The target was a glycosyltransferase from Desulfovibrionaceae.

Target sequence: MKIAVIHDDARALLSVRGPLLARLAELGHQVHALVPPADEDVVAGIEALGVEYASYPLTRGRFSPLADLGTLLHLKQVLFRIRPGLVLSISHKPAIFGSLAARMTWVDDRKRIHALVTGLGYPFTKMSGWKRRVVHAYTKYFMGGGLGACHGIAFRTEEDREVFRAFGVLPDNVPVTVVGEPLPEEGVDPLLSFMELV

Starting nanobody (VHH), numbered sequentially along the chain: QVQLVETGGGLVQPGGSLKLSCAASGSVDDDYVMGWYRQAPGKQRELVATMHAGDITYSEDSVKGRFTISRDNAKNTVYLQMNSLKPEDTAVYYCNARNQFDPSLNYWGQGTQVTVSS

The predicted pose of the binder on its target:
């Protein structure tokens, strides 16, 4: 099937999730890697895995609501063009905006929207007072919405799951799984099982 | 680069208290989860408590209610307040800073010995 993998860092996708991309392609899936614009060596490395590259704009690691709207709209456009049967969003902002974009783009109820969430995101320590409260509310609202748009949510550890539960963003009606930290030699079977691809 | 220095370990009687400190040097920000791990002799290193962005904390069940993690952002320091100490808490306690986005950015302190004995 067509699978879109959305990540906030192209180099990390290649270096950490390269085995996942390679395995999906080996299983005969048509894989699209959606990442922010990247250097030619990283793009070549992703494509060498038998994966198609697409770019989208992302402001990583800071509070940027206007840029985030741009990210959402661009992801909506790219996902509409690709028409994937499954979307996997990895990391903080992709879990929000990739999942929301996927839900907004299709009316087909067979589409699968999954997230592998790796952290809460923003550098709150640079903010104080009412600005911190606004960023906190923004993050909580949009993370809750993005995760609520998913058909399945994965965490690397029980700690991460409990942190997101304590933050108050885990939806009641979406399955949550702890898949462990994937190592290259242990393979990607927990992630494949989570997405029901094996 | 991140360097982590633990202080505050020592010998204490059962039921006593200690406060561990971990001073971070280098570029540690909200991209990092800071926390405490411990390793008892002959056992694997285990998670004790972590401090996440937004002042969200996580503690293992074995220490919940007895140990409290906190931080002072002005001093770039994370603390572990250990109360009601038991002989089973005897271990080397390590400070850890790990990046939420890049697993290769994972730093450890040298460790501080905590011994709970009569």
């Amino acid at each position: 099937m067509k699978i879109a993998v959305i990540h906030d860092d192209a180099r990390a996708l290649l270096s950490v999730r390269g085995p996942l991309l390679a395995r999906l392609a080996e299983l005969g899936h048509q894989v699209h890697a959606l990442v922010p614009p990247a250097d030619e060596d990283v793009v070549a490395g992703i494509e060498a895995l038998g994966v198609e590259y697409a770019s989208y704009p992302l402001t990583r690691g800071r509070f940027s609501p206007l840029a985030d709207l741009g990210t959402l709209l661009h992801l909506k456009q790219v996902l509409f063009r690709i028409r994937p049967g499954l979307v996997l969003s990895i990391s903080h902002k992709p879990a929000i905006f990739g999942s929301l974009a996927a839900r907004m783009t299709w009316v087909d109820d067979r589409k699968r929207i999954h997230a592998l969430v790796t952290g809460l995101g923003y550098p709150f320590t640079k903010m104080s007072g009412w600005k911190r409260r606004v960023v906190h509310a923004y993050t909580k609202y949009f993370m809750g919405g993005g995760l609520g748009a998913c058909h399945g949510i994965a965490f690397r550890t029980e700690e991460d799951r409990e942190v997101f539960r304590a933050f108050g963003v885990l939806p009641d009606n979406v399955p949550v799984t702890v898949v462990g930290e994937p190592l290259p030699e242990e393979g990607v079977d927990p992630l494949l099982s989570f997405m029901e691809l094996v | 680069q991140v360097q982590l220095v633990e202080t505050g370990g020592g010998l204490v009687q059962p039921g006593g208290s200690l406060k561990l400190s971990c001073a971070a040097s280098g570029s540690v920000d909200d991209d990092y989860v800071m926390g405490w791990y411990r390793q008892a002799p002959g056992k694997q290193r285990e998670l004790v408590a972590t401090m996440h962005a937004g002042d969200i904390t996580y503690s293992e069940d074995s220490v919940k209610g007895r140990f409290t993690i906190s931080r002072d952002n002005a001093k770039n320091t994370v603390y572990l307040q250990m109360n009601s100490l038991k002989p089973e808490d005897t271990a080397v306690y390590y400070c850890n800073a790990r990046n939420q986005f890049d697993p290769s950015l994972n730093y450890w302190g040298q460790g501080t010995q905590v011994t709970v004995s009569s």

All structures and changes in binding described here were predicted by a computational model, not measured.

The first trial, Y58H in the binder's CDR2, ranked far lower than the starting design. Tyr58 had rested against the target's helical Glu159 and Glu162, and with histidine the binder could not be placed reliably. The smaller ring may have covered those side chains less well.

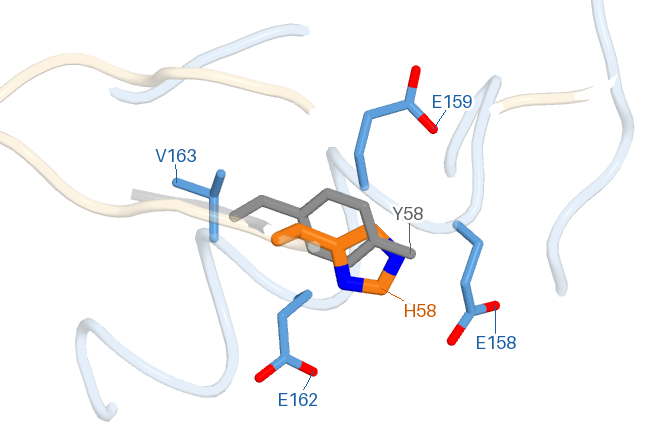
Y58H beside target Glu159 and Glu162, with the old side chain in gray, the new one in orange and target residues in blue. The close-ups each come from a single predicted structure, whose polar contacts are dashed; some don't hold up in repeat predictions, and the text doesn't count them.

R98T, in CDR3, brought a large predicted loss. Binder Arg98 had formed a salt bridge with target Glu159, which a short, neutral threonine cannot reproduce. The variant had no dependable pose, but the missing charge pair was a likely cause.

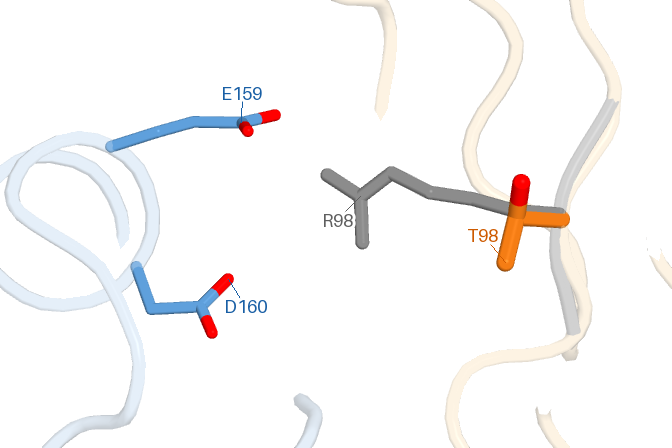
R98T overlaid on the earlier pose, near target Glu159 and Asp160.

Adding a hydroxyl through the CDR3 swap F101Y left the ranking about level. Phe101 had lain against target Gly121, whereas tyrosine leaned on target Arg60 and hydrogen-bonded to His92. The exchange appeared to be an even one, and the starting sequence remained the working design.

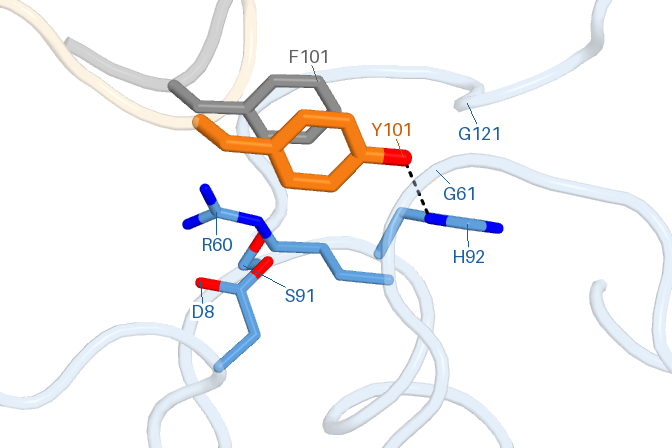
F101Y among target Arg60, His92 and Gly121.

The next trial combined D30S and D31Y in CDR1 with G54Q in CDR2, and it ranked higher. Binder Asp30 had sat against the target loop at Pro123, Phe124 and Thr125, hydrogen-bonding to the backbone of the latter two, while serine only brushed that loop. Tyr31 reached target Gly61, where aspartate had made no lasting contact. Gln54, replacing a glycine that hardly met the target, hydrogen-bonded to target His136 and lay against both it and Phe167.

The pose also shifted, bringing binder Ala53 onto target Leu120 and taking framework Leu47 off target Glu159. The larger side chains at 31 and 54 plausibly added useful surface, though this trial alone could not divide the credit. All three swaps entered the working design.

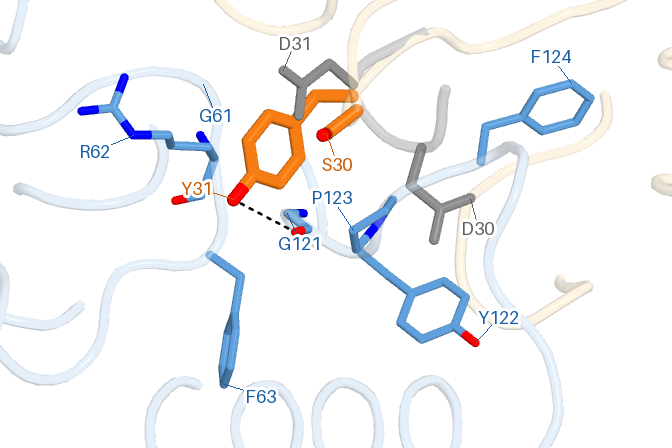
D30S and D31Y near target Gly61, Pro123 and Phe124, with the old binder overlaid on the new pose.

Changing a stretch of CDR2 with T50H, M51V and H52L produced a large predicted loss. Binder Thr50 and His52 had both hydrogen-bonded to target Glu159, and His52 had also touched target Val163, while Met51 had no consistent partner. No reliable pose emerged. Disturbing the donors around the carboxylate was a reasonable explanation, but no single swap could be blamed.

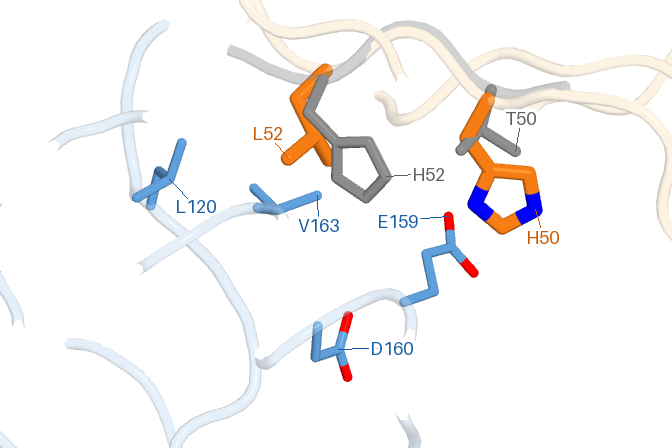
H52L and T50H overlaid on the earlier pose, near target Glu159 and Val163.

D55Q ranked far below the working design. Asp55 in the binder's CDR2 had made a salt bridge with target Arg132. Glutamine is polar but uncharged, so it probably gave up that attraction, although the complex was too uncertain to show what happened instead.

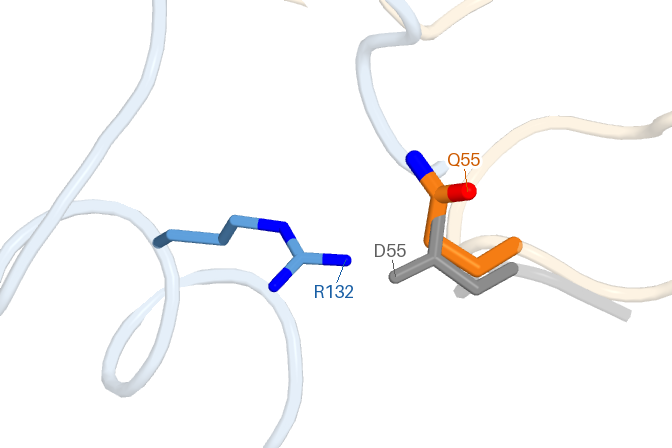
D55Q overlaid on the earlier pose, beside target Arg132.

Restoring the original aspartate with S30D made no appreciable difference. Like serine, it only skimmed target Gly61 and the loop around Phe124, and its earlier backbone hydrogen bonds did not return. Elsewhere, binder Gln100 gained a hydrogen bond to the backbone of target Gly121. Ser30 was kept, but it seemed to have contributed little to the earlier gain.

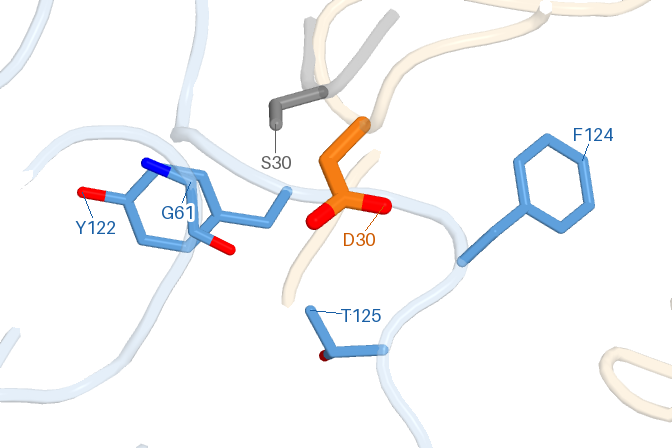
S30D near target Gly61, Phe124 and Thr125, with the old binder overlaid on the new pose.

The neighboring reversal, Y31D, ranked lower. The binder's tyrosine had rested on target Gly61, whereas aspartate merely grazed target Pro123. An aromatic ring can lie over the backbone that a glycine leaves exposed, a job poorly suited to a small, charged group. Tested alone in this way, Tyr31 emerged as a contributor to the triple swap's gain, and it stayed.

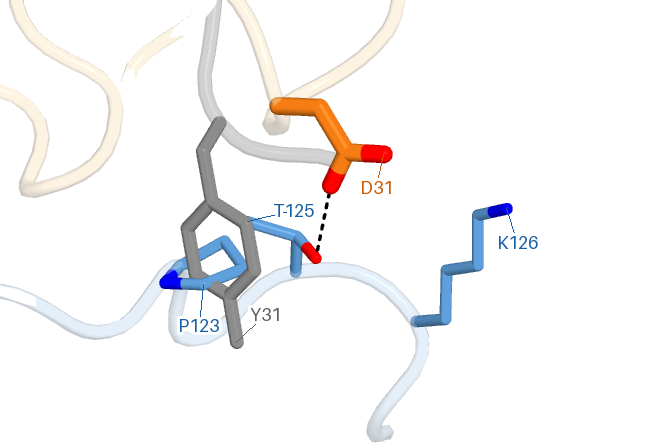
Y31D near target Pro123, Thr125 and Lys126, with the old binder overlaid on the new pose.

T50D led to a large predicted loss. Binder Thr50 had both touched target Glu159 and hydrogen-bonded to it. Aspartate would replace that hydroxyl donor with a negative charge next to another carboxylate. Repulsion was therefore plausible, though there was no trustworthy pose in which to see it.

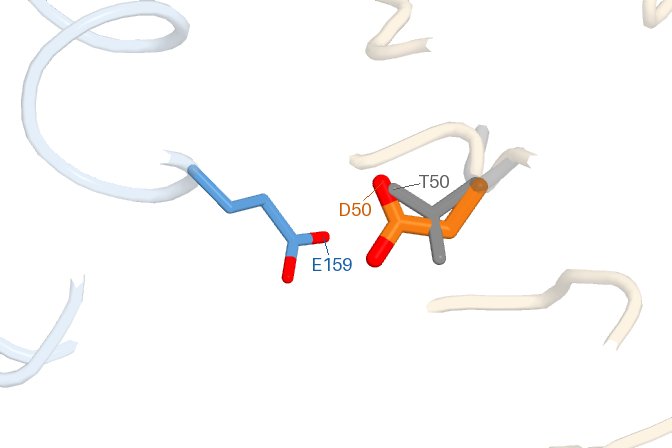
T50D overlaid on the earlier pose, beside target Glu159.

Together, A53V, D55K and D102G ranked far lower. Binder Ala53 had fitted against target Leu120 and Tyr122, Asp55 had paired with target Arg132, and Asp102 in CDR3 had no regular contact. The model could not settle on a placement. Lysine facing arginine might have been repulsive, in keeping with the earlier cost of removing Asp55, and a branched valine might have crowded the loop, but these effects were not separated.

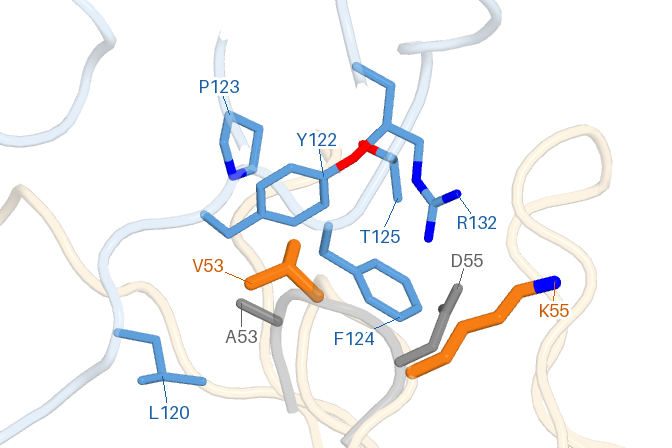
A53V and D55K overlaid on the earlier pose, near target Leu120, Tyr122 and Arg132.

The trial of T50S, H52R and D102V also gave a large predicted loss. It altered both CDR2 residues that hydrogen-bonded to target Glu159, and left no credible pose. Serine keeps a hydroxyl but lacks threonine's methyl group, while arginine, despite its complementary charge, may have been too long for the histidine's place. Binder Asp102 had not been a steady contact, yet an effect from its replacement could not be excluded.

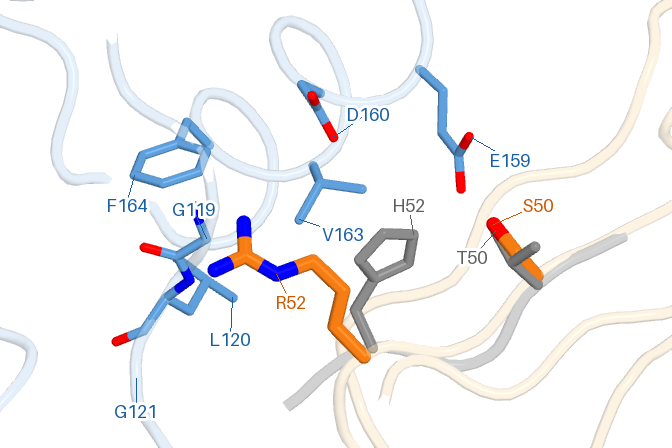
H52R and T50S overlaid on the earlier pose, near target Leu120, Glu159 and Val163.

With F101N, the ranking was essentially unchanged. In the working design, binder Phe101 made only glancing contacts around target Asp8, Arg60, Ser91, His92 and Thr118. Asparagine hydrogen-bonded to Asp8, Ser91 and Thr118. Binder Tyr31 also bonded to target Asp8, and binder Arg98 gained a salt bridge with target Asp160.

Against this, binder Ala53 lost target Leu120 and binder Ile56 lost target Val163. The new polar bonds may only have offset the lost packing and the cost of shedding water. Phe101 was retained.

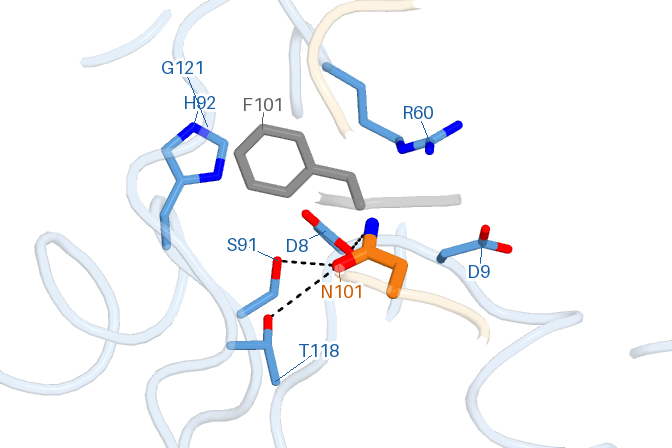
F101N among target Asp8, Ser91, His92 and Thr118.

A53F ranked far lower than the working design. Where alanine had met target Leu120 and Tyr122, phenylalanine met Leu120 and Phe124, and the pose moved. Binder Phe101 gained contact with target Gly121, but in CDR2, His52 lost its packing against target Glu159 and Gln54 left target Phe167. The ring suited the hydrophobic surroundings chemically, but its bulk apparently displaced its neighbors.

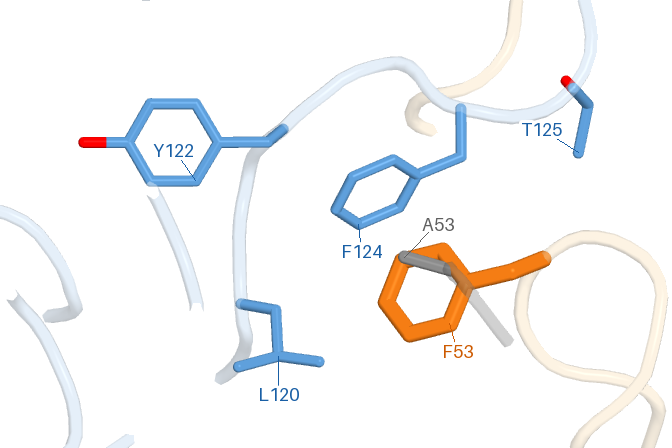
A53F beside target Leu120, Tyr122 and Phe124.

Combining V28E and S30F in CDR1 with D55L in CDR2 gave a design that ranked lower. Binder Val28 had grazed target Phe124, whereas glutamate found no stable partner. Phe30 reached target Thr125, but Leu55 exchanged the salt bridge with target Arg132 for a faint contact with His136. Binder Gln54 moved from target Phe167 to Phe124, and binder Ala53 lost target Leu120. The missing salt bridge fitted the other losses at position 55, though it was not isolated here, and none of these swaps was kept.

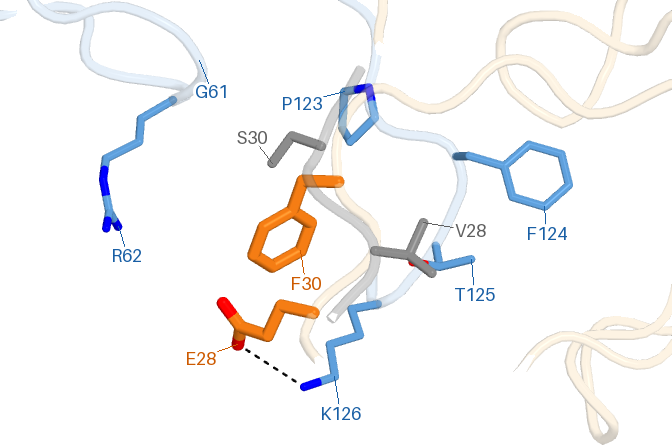
S30F and V28E near target Pro123, Phe124 and Thr125.

Removing a methyl group from CDR2 with A53G yielded a predicted gain. Glycine gave up alanine's packing against target Leu120 and Tyr122 and only lightly touched the loop from Tyr122 to Phe124. The new contacts lay elsewhere: binder Tyr31, Leu47 and Met51 settled against target Pro123, Glu159 and Phe124, respectively, although binder Gln54 lost target Phe167.

Less bulk, or glycine's greater backbone freedom, may have let the target loop sit closer, which would also fit the result with A53F. Gly53 was carried into the working design.

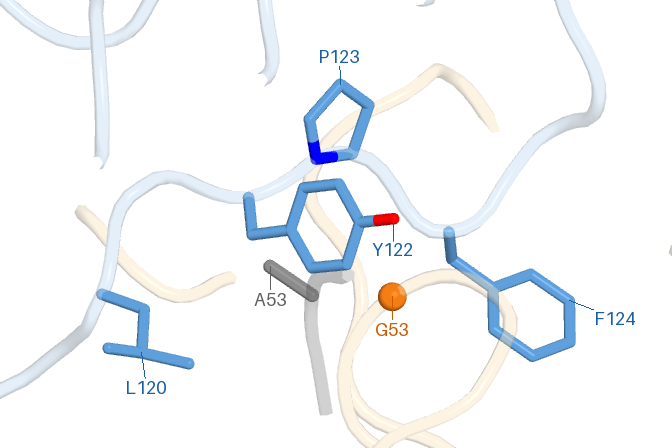
A53G beside target Leu120, Tyr122, Pro123 and Phe124.

R98I caused a large predicted loss. Isoleucine lay against target Glu159 and Val163, but the arginine's salt bridge to Glu159 was gone and the binder adopted a different pose. Taken with R98T, this suggested that the position needed arginine's charge and reach, for which nonpolar contact was no substitute.

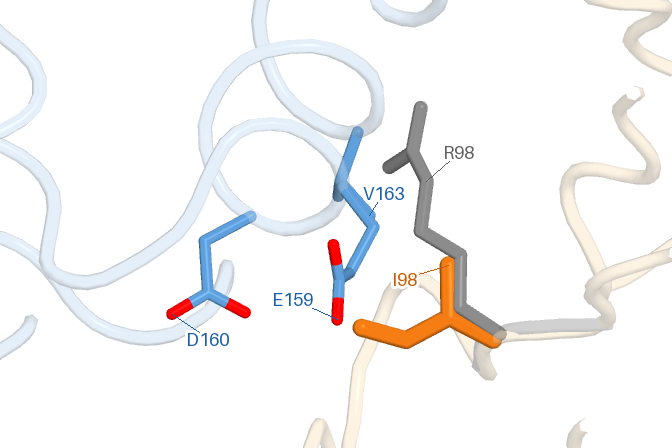
R98I near target Glu159, Asp160 and Val163, with the old binder overlaid on the new pose.

The CDR2 swap Q54L ranked far lower. Binder Gln54 by then rested on target Arg132, while leucine lay against target Tyr122, Val135, His136 and Thr139 in a shifted pose. Binder Tyr31 left target Tyr122 and Pro123 for hydrogen bonds with Arg60 and the Gly61 backbone, and binder Ile56 lost target Val163. Leucine seemed to find its own patch at the expense of the wider fit.

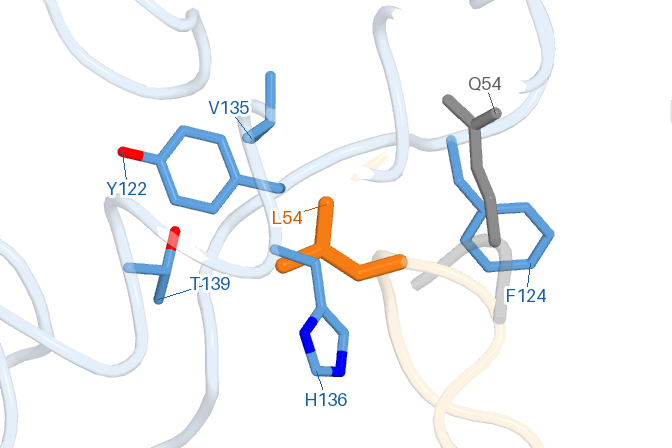
Q54L near target Tyr122, Val135, His136 and Thr139, with the old binder overlaid on the new pose.

For T50R, the outcome was a large predicted loss. Arg50 replaced threonine's hydrogen bond to target Glu159 with a salt bridge, but binder Arg98 lost its own bridge to that residue. Binder Leu47 also left the glutamate, and the backbone of binder Phe101 lost a hydrogen bond to target Arg60. The new arginine appeared to compete for a partner that was already well served.

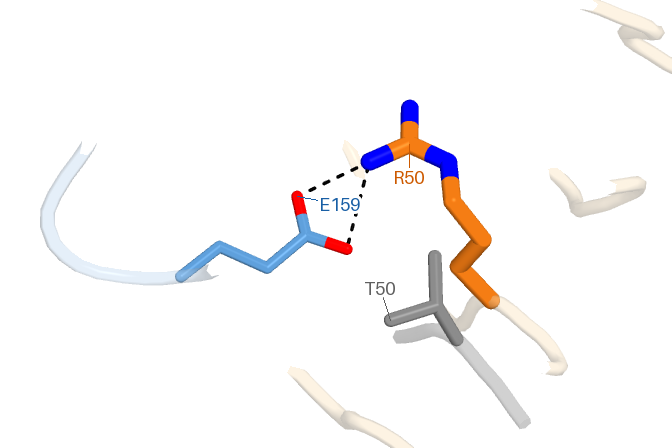
T50R beside target Glu159.

The best design overall carried D30S, D31Y, A53G and G54Q. It ranked far higher than the start, and its interface was predicted with moderate confidence.

Final sequence: QVQLVETGGGLVQPGGSLKLSCAASGSVDSYYVMGWYRQAPGKQRELVATMHGQDITYSEDSVKGRFTISRDNAKNTVYLQMNSLKPEDTAVYYCNARNQFDPSLNYWGQGTQVTVSS

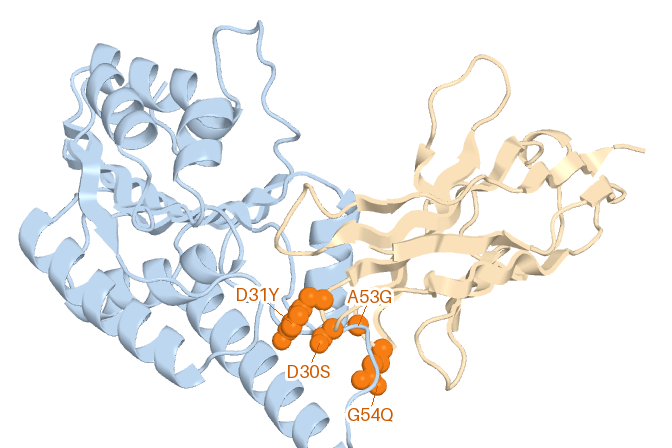
The final complex, with the target in pale blue, the binder in pale orange and side chains that differ from the start as orange spheres.

The predictions favored a binder that surrounded target Glu159 with hydrogen bonds from Thr50 and His52, a salt bridge from Arg98, and packing from Leu47 and Tyr58. Nearby, the binder's hydrophobic Ile56 covered target Val163, Ala166 and Phe167. Along the target loop from Leu120 to Phe124, the predictions favored tyrosine at binder position 31, glycine at 53 and hydrogen bonds from Gln100 to the loop's backbone, with binder Met34, Met51, Arg71 and Val78 gathered around target Phe124. Near target Arg132, they preferred glutamine to leucine at binder position 54, and aspartate at 55.

Binder positions 30 and 101 were more tolerant, accepting serine or aspartate and phenylalanine, tyrosine or asparagine, respectively. The changes to avoid, by these predictions, were a charge of either sign at 50, bulk at 53, histidine at 58, and removal of the charge at 55 or 98.